# How a two-helix minibinder grips a PDZ domain: a residue-by-residue walk

The surface covered here is a groove-like patch built from strand residues such as Lys28, Gln50, Gly68, Leu70, Val101 and Leu103. It is flanked by a loop carrying His80 and Asp82, and by a strongly acidic N-terminal segment. The target is a PDZ domain-containing protein from Emiliania huxleyi, and the binder is a 74-residue minibinder that lays two helices across it. Structures and binding effects alike are computed, not measured; plausible as they look, they remain predictions.

Target: MCEDEEGDEDGADEDDELPAAEMKKMKKRNVTLTLERIDGSLGIAVAGNQVTAVHKNGAGEAAGLEIGDLITEVNGKDTHLDTFGSLLPKDKTKPIKLRVVRLDAL

Starting binder: MEERRRRLREAMERFRREFAAWKEIMLERFRRYFRERGGRVSRRAVRRFLRLLYNFMQDRLETYRRYFGFPSHD

In silico complex, binder last:
Amino acid sequence: MCEDEEGDEDGADEDDELPAAEMKKMKKRNVTLTLERIDGSLGIAVAGNQVTAVHKNGAGEAAGLEIGDLITEVNGKDTHLDTFGSLLPKDKTKPIKLRVVRLDAL
Amino acid sequence: MEERRRRLREAMERFRREFAAWKEIMLERFRRYFRERGGRVSRRAVRRFLRLLYNFMQDRLETYRRYFGFPSHD
């Protein structure tokens, strides 16, 4: 009585094949982006290092950031102990090089 | 010593919030993707997807384990 989908595996035909195939395409991918502030604004919201919103017509959208991206580096410095916000350059005219981890294919 | 432990605890709490938010975002995307294509997502597929998300975050978890004072390489 451990798995209620057990009876579907021999019949794990068309209903489960599409999700299984798409999950095989889902890969962790590192993406490097250059973020440039627009009017001093980044145009994103974060929870820690997790992008939770990308504002329309903002700097984040222009840079190619997506909701769900995890920011892992800011200008070459990792975000394990230091947050994205704490690593931002004080000079708001400088571009910000980000490395993010993205779950591809969704 | 005390400061390092506090920073690690704060980082772990922040990570838990990050992961919770990320899990909800990705699960909604997973369901939406198949819903738009006329498909349904079984409980088994959700379970596999969540396991994939957890594995995706394993390298950050391992980094925090090192910071909790695992022996150095030297």

Each round below is compared with the best design so far, which at first is the starting binder.

## Across both helices

Round one paired E18Q on helix 1 with Y64F on helix 2. Should E18Q/Y64F be adopted, the target is predicted to be held far more weakly. Glu18 had hydrogen-bonded to the target's Asn49 and lain against Gly48, while Tyr64 packed on His80 and hydrogen-bonded to its backbone. The variant could not be placed reliably, so its new contacts are unknown. Phenylalanine has no hydroxyl, so a lost hydrogen bond may have contributed, but the pair was not separated.

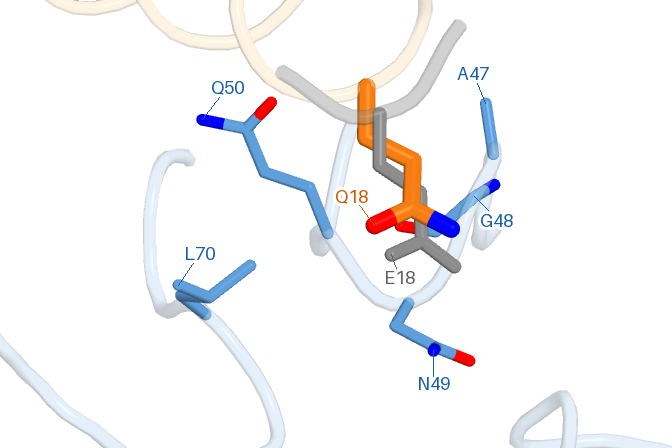
Close-up of E18Q, with the old side chain in gray, the new one in orange and target residues including Gly48, Asn49 and Gln50 in blue. Here and below, any dashes link polar atoms that lie close in one sampled model; the text follows the consensus of the predictions, so the two can differ.

Round two combined W22V on helix 1, G39L in the loop and A45K on helix 2. Annotation for the binder: W22V/G39L/A45K is predicted to make it bind the target far worse. Trp22 had packed on the target's Gln50 and Gly68 and hydrogen-bonded to the backbone of Gly68. Gly39 had no steady partner, and Ala45 only grazed Pro19 and Met23. Again no dependable placement emerged. Valine is smaller and cannot make tryptophan's hydrogen bond, but this trio cannot show whether that mattered.

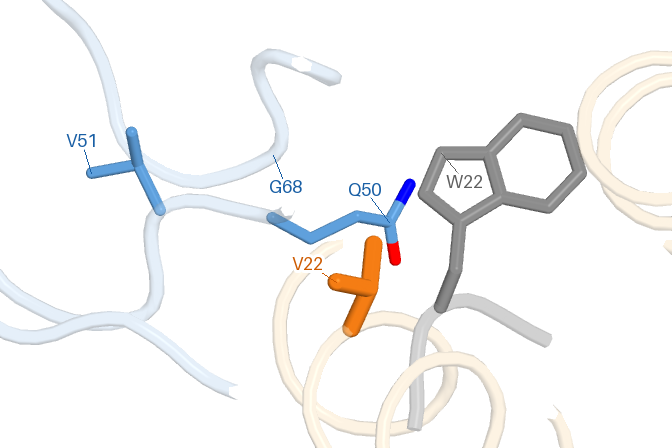
Close-up of W22V beside the target's Gln50, Val51 and Gly68.

Round three brought R14Q on helix 1 together with F56M and R60Y on helix 2. The predicted affinity conferred by R14Q/F56M/R60Y falls far below that of the best design so far. Arg14 had hydrogen-bonded to the backbone of Leu81 and packed on Thr83. Phe56 had covered Lys28 and Val101, and Arg60 had packed on Leu70 and His80 while bonding to the backbone of Thr79. With no trustworthy pose for the variant, the blame cannot be divided.

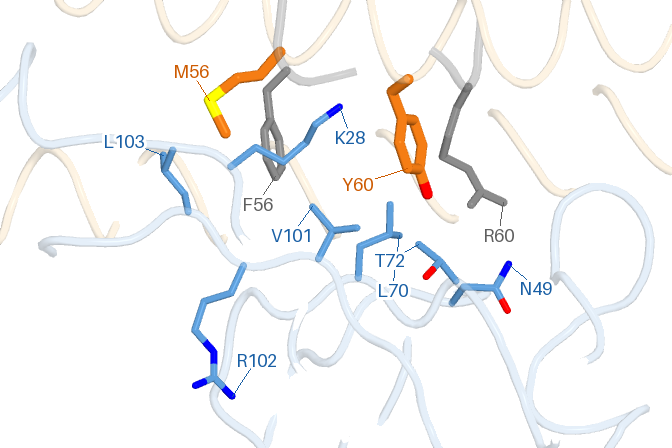
Close-up of R60Y and F56M, laid onto the earlier design's pose, with target residues including Lys28, Leu70 and Val101.

Round four tried R29I and F34L on helix 1 with F56L on helix 2. Should R29I/F34L/F56L be adopted, the target is predicted to be held far more weakly. Arg29 had hydrogen-bonded to the backbone of Ile67, Phe34 had packed on Leu18, Pro19 and Glu22, and Phe56 on Lys28 and Val101. The variant's pose was too uncertain to read. Isoleucine cannot replace arginine's hydrogen bond, which is one likely cost among three changes.

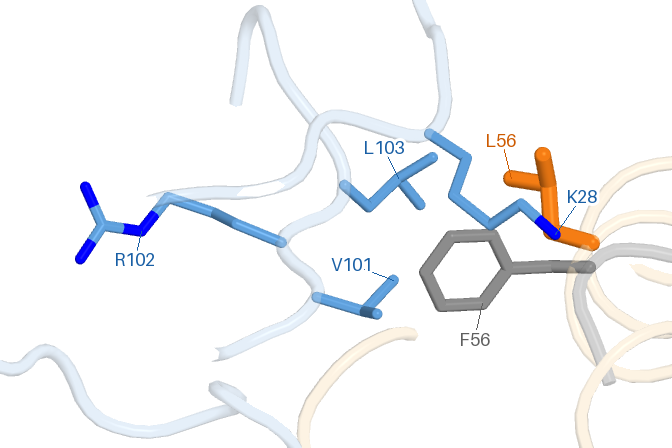
Close-up of F56L, laid onto the earlier design's pose, near the target's Lys28, Val101 and Leu103.

## The His80 loop and the middle of the helices

Round five changed the end of helix 2: T63G/Y67R/F68L. Annotation for the binder: this trio is predicted to make it bind the target better, so it became the best design so far. Arg67 exchanged tyrosine's packing on Leu81 for a salt bridge with the target's Asp78 and packing on His80. Gly63 kept only a faint contact with His80, and residue 68 had no steady contact before or after. The new charge pairing probably helped, though the three changes were not tested apart.

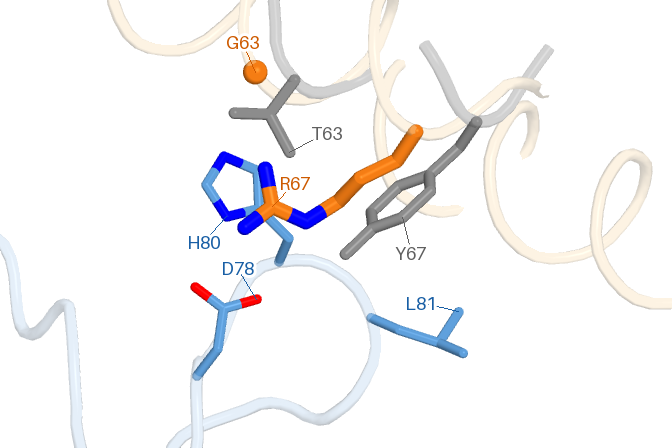
Close-up of Y67R and T63G with the target's Asp78, His80 and Leu81.

Round six made F19I on helix 1. The predicted affinity conferred by F19I trails that of the best design so far. Phe19 had merely grazed the target's Gln50, and Ile19 found no steady contact. The whole binder shifted: Ile25 gained packing on Ile67 and Gly68, but Arg7 and Leu8 lost theirs on Leu81. The smaller side chain may have disturbed how the helix sits, although the local contacts alone do not explain the drop.

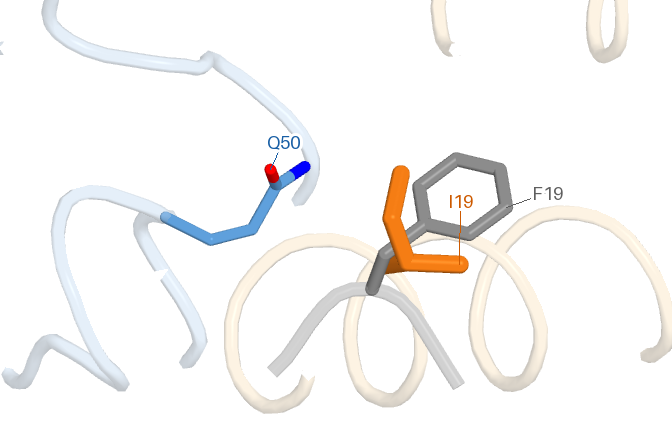
Close-up of F19I beside the target's Gln50.

Round seven paired R48A with R60Q, both on helix 2. Should R48A/R60Q be adopted, the target is predicted to be held far more weakly. Arg48 had packed on Met23, which Ala48 could only graze. Arg60 had packed on Leu70 and His80 and hydrogen-bonded to both Thr79 and His80; Gln60 made only light contact with Lys28, Thr72 and Val101. Glutamine is shorter and uncharged, which may explain the lost anchor, but the two effects remain tangled.

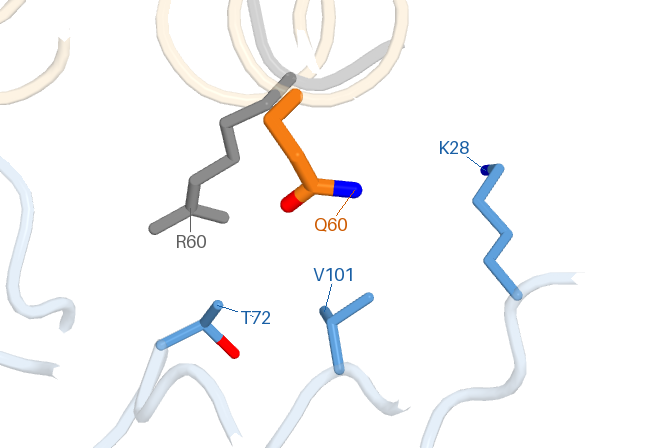
Close-up of R60Q, with the old binder laid onto the new pose, near the target's Lys28, Thr72 and Val101.

## The acidic segment and the helix 1 edge

Round eight made R47A on helix 2. Annotation for the binder: R47A is predicted to make it bind the target no differently. Neither arginine nor alanine had a steady target contact here, so there was probably little to lose.

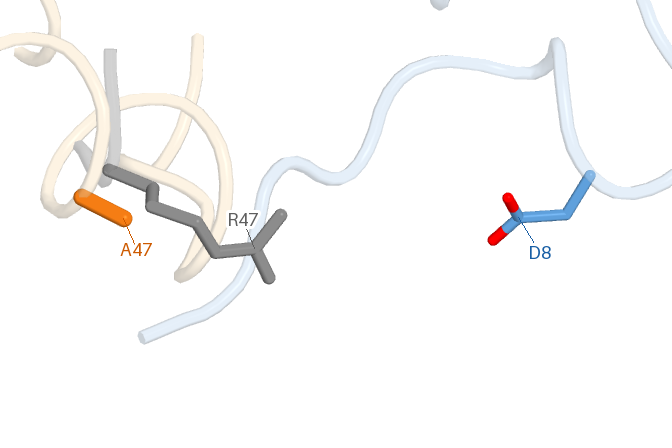
Close-up of R47A near the target's Asp8.

Round nine joined Y33I on helix 1 to F56M on helix 2. The predicted affinity conferred by Y33I/F56M roughly equals that of the best design so far. Tyr33 had hydrogen-bonded to Glu22 and packed on Met26 and Leu106; Ile33 only skimmed Ala105. Met56 kept Lys28 and Val101 and exchanged Leu70 for Leu103. As the pose shifted, Leu52 and Leu53 gained packing on Met26 and Leu103, which may have offset what Tyr33 gave up.

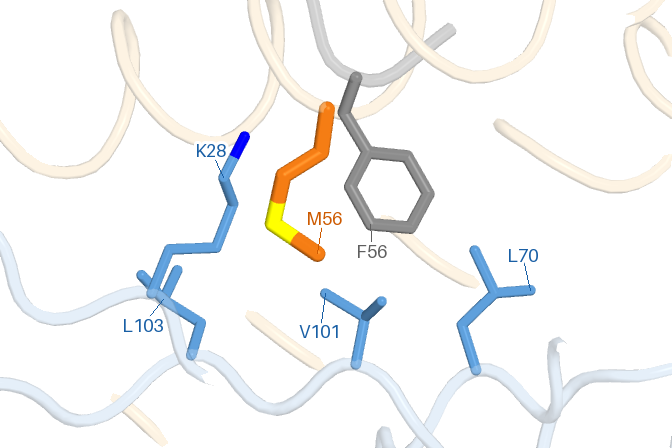
Close-up of F56M with the target's Lys28, Leu70, Val101 and Leu103.

Round ten altered the region around the loop: R37Q, S42E and R44S. Should R37Q/S42E/R44S be adopted, the target is predicted to be held more weakly. Arg37 had a salt bridge with Glu22, Ser42 a hydrogen bond to Asp16, and Arg44 a salt bridge with Asp16. Afterwards only Ser44 touched the target steadily, packing on Asp15. Removing two positive charges and adding a negative one probably suits this acidic segment poorly.

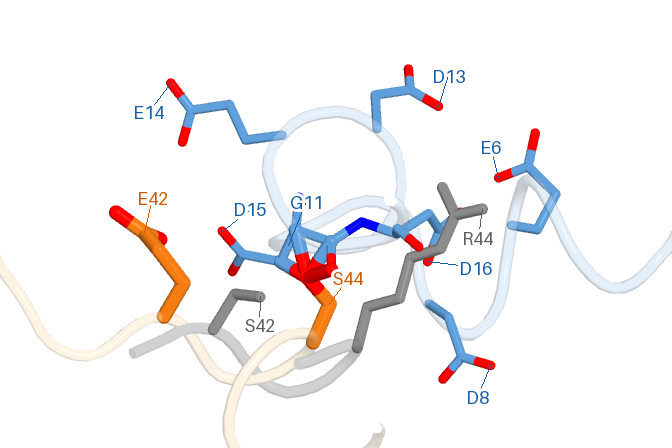
Close-up of R44S and S42E among the target's acidic residues, including Asp13, Asp15 and Asp16.

Round eleven made E18N on helix 1. Annotation for the binder: E18N is predicted to make it bind the target about equally well. Asn18 kept the packing on Ala47 but lost glutamate's hydrogen bond to the backbone of Gly48. That bond therefore seems dispensable in this design.

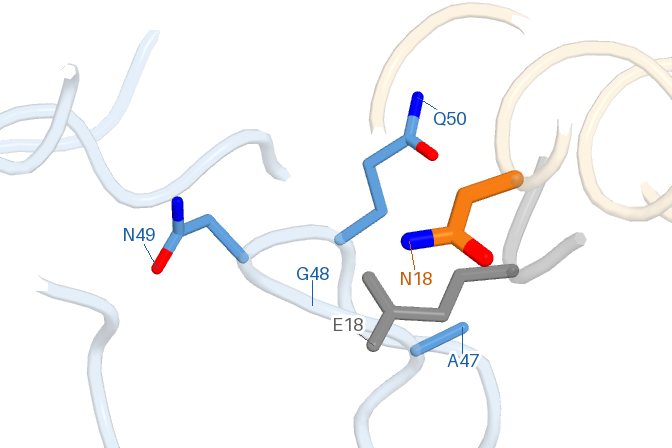
Close-up of E18N with the target's Ala47, Gly48, Asn49 and Gln50.

## The helix 2 core and its arginine

Round twelve made F56M alone. The predicted affinity conferred by F56M exceeds that of the best design so far, so it was carried forward. Met56 kept Lys28 and Val101 but released Leu70. Meanwhile Arg48 gained hydrogen bonds to the backbones of Met23 and Met26. Flexible, nonpolar methionine may allow a better overall fit. Since the same substitution with Y33I brought no gain, losing Tyr33 probably carried a cost.

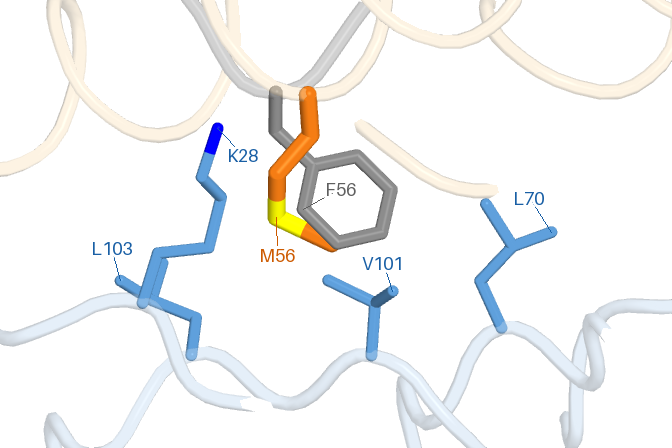
Close-up of F56M on its own, with the target's Lys28, Leu70, Val101 and Leu103.

Round thirteen combined E18N, R60Y and Y64I. Should E18N/R60Y/Y64I be adopted, the target is predicted to be held far more weakly. Asn18 packed on Ala47. Tyr60 hydrogen-bonded to Asn49 and Thr79 but lost Leu70, while Ile64 still packed on His80 without tyrosine's hydrogen bond to its backbone. Farther off, Arg7 lost its salt bridge with Asp82. Isoleucine's inability to hydrogen-bond is a plausible part of the damage, not a proven one.

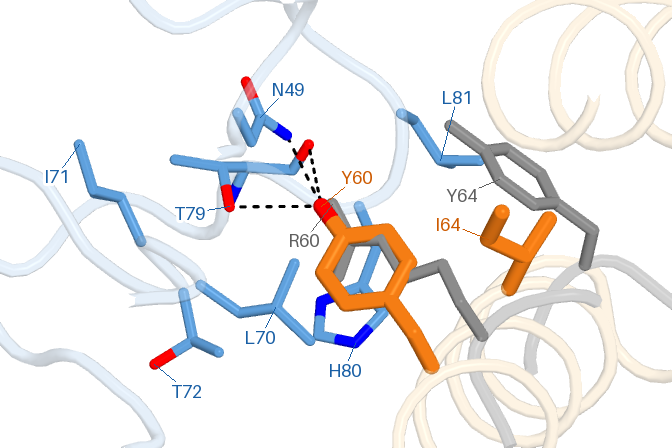
Close-up of R60Y and Y64I with target residues including Asn49, Leu70, Thr79 and His80.

Round fourteen tested R60Y alone. Annotation for the binder: R60Y is predicted to make it bind the target worse. Tyr60 still packed on Leu70 and His80, hydrogen-bonded to Thr79 and added Asn49, but lost the side-chain bond to His80. Arg48 also let go of Met26. So much contact survived that the local picture does not fully explain the loss.

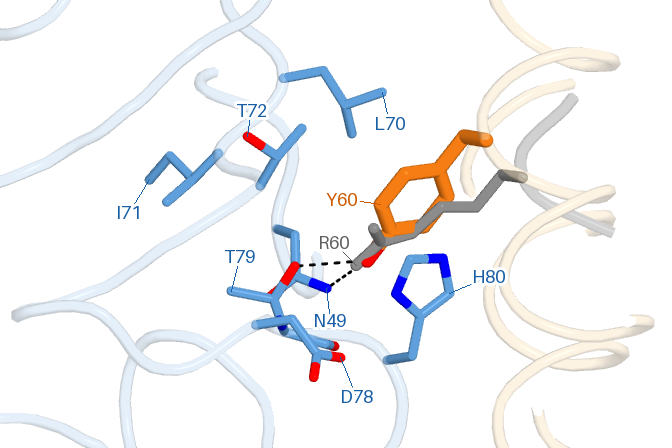
Close-up of R60Y alone, with target residues including Asn49, Leu70, Thr79 and His80.

Round fifteen set W22V and K23A on helix 1 beside R60Y. The predicted affinity conferred by W22V/K23A/R60Y falls far below that of the best design so far. Trp22 and Arg60 gave up the contacts already described, while Lys23 had none that was steady. No reliable pose was found. R60Y was already unfavorable alone, but the fall here was larger, so the combination probably added to it.

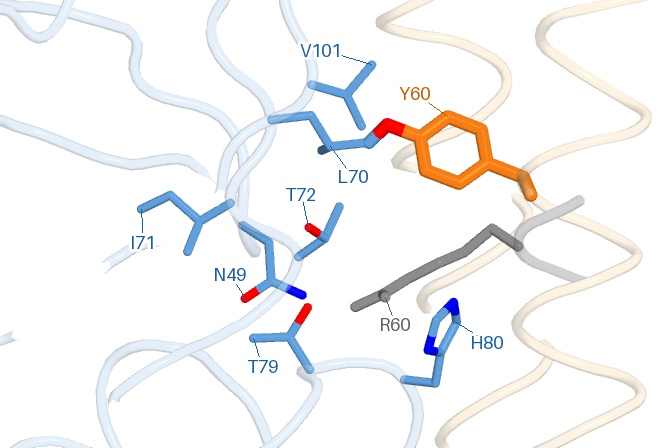
Close-up of R60Y in the W22V/K23A/R60Y variant, with target residues including Leu70, Thr79 and His80.

Round sixteen joined F30H on helix 1 to D59L and Y64H on helix 2. Should F30H/D59L/Y64H be adopted, the target is predicted to be held far more weakly. Phe30 had packed on Met26, Asp59 had a salt bridge with Lys28, and Tyr64 had gripped His80. The variant's placement was unclear. Leucine cannot pair with a lysine's charge, one probable cost among the three.

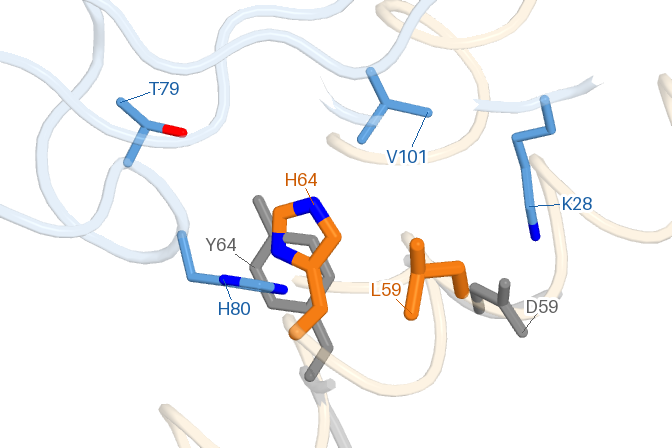
Close-up of Y64H and D59L, laid onto the earlier design's pose, with the target's Lys28, Thr79, His80 and Val101.

Round seventeen combined E18T, R40L in the loop and R60F. Annotation for the binder: E18T/R40L/R60F is predicted to make it bind the target about equally well. Thr18 hydrogen-bonded to Gln50, and Leu40 lost a faint contact with Asp15. Phe60 gave up arginine's side-chain hydrogen bonds but packed on Asn49, Leu70, Thr72 and His80. That broad packing may have compensated, or a neighboring change may have helped.

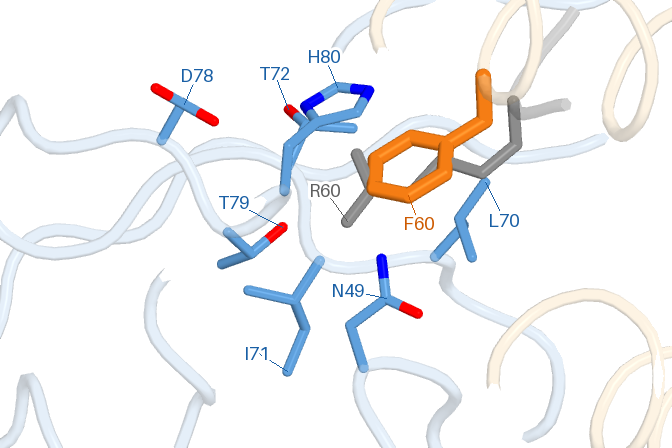
Close-up of R60F with target residues including Asn49, Leu70, Thr72 and His80.

Round eighteen paired W22V with A45K. The predicted affinity conferred by W22V/A45K exceeds that of the best design so far, and the pair was adopted. Val22 kept Gln50 but lost Gly68, while Lys45 lay close to the acidic Asp15. Met56 regained Leu70, yet Arg37 lost its salt bridge with Glu22. Lysine's charge may suit the acidic segment, but the contacts do not fully account for the gain. Valine at 22 is evidently tolerable in this context, despite the earlier combinations.

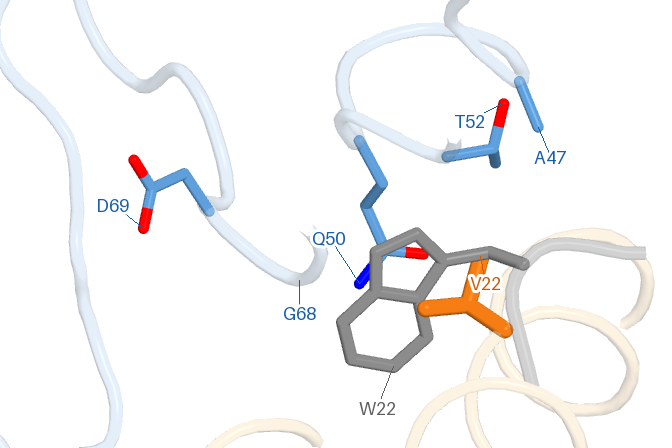
Close-up of W22V with target residues including Gln50, Thr52 and Gly68.

## What this target wants from a binder

The overall best is the design from round eighteen, carrying W22V, A45K, F56M, T63G, Y67R and F68L. It is predicted to bind far better than the starting binder.

Final binder: MEERRRRLREAMERFRREFAAVKEIMLERFRRYFRERGGRVSRRKVRRFLRLLYNMMQDRLEGYRRRLGFPSHD

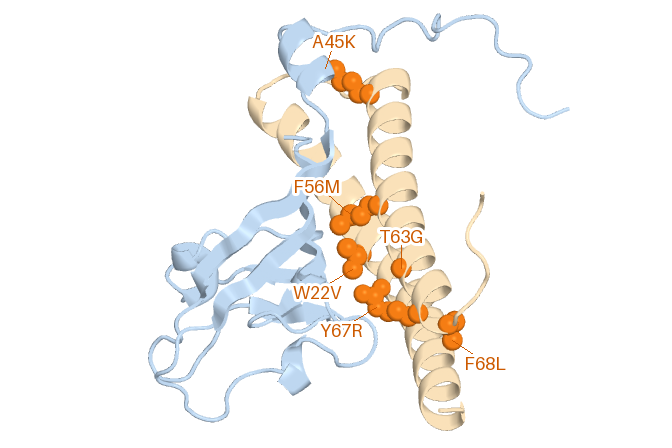
The whole final complex, with the target in pale blue, the binder in pale orange and the side chains that differ from the start as orange spheres.

The predictions favor a nonpolar core on helix 2, where Leu52, Leu53 and Met56 meet the target's Met26, Val101 and Leu103. Methionine at 56 is the best-supported choice, having helped on its own. On helix 1, Phe19 is worth keeping even though it barely meets the target, and Tyr33 probably is too.

Around the His80 loop, arginine at 60 is favored over tyrosine; phenylalanine held level only alongside other changes. Tyr64 is best left alone, since every variant that replaced it fell far behind, though never in isolation. Arginine at 67 is a reasonable match for Asp78.

Charge should complement the target: positive side chains toward its acidic segment, and Asp59 toward Lys28. Stripping arginines from the loop region while adding glutamate is best avoided. Positions 18 and 47 look forgiving, with asparagine and alanine respectively costing little. Valine at 22 and lysine at 45 are favored only as a pair, in this background.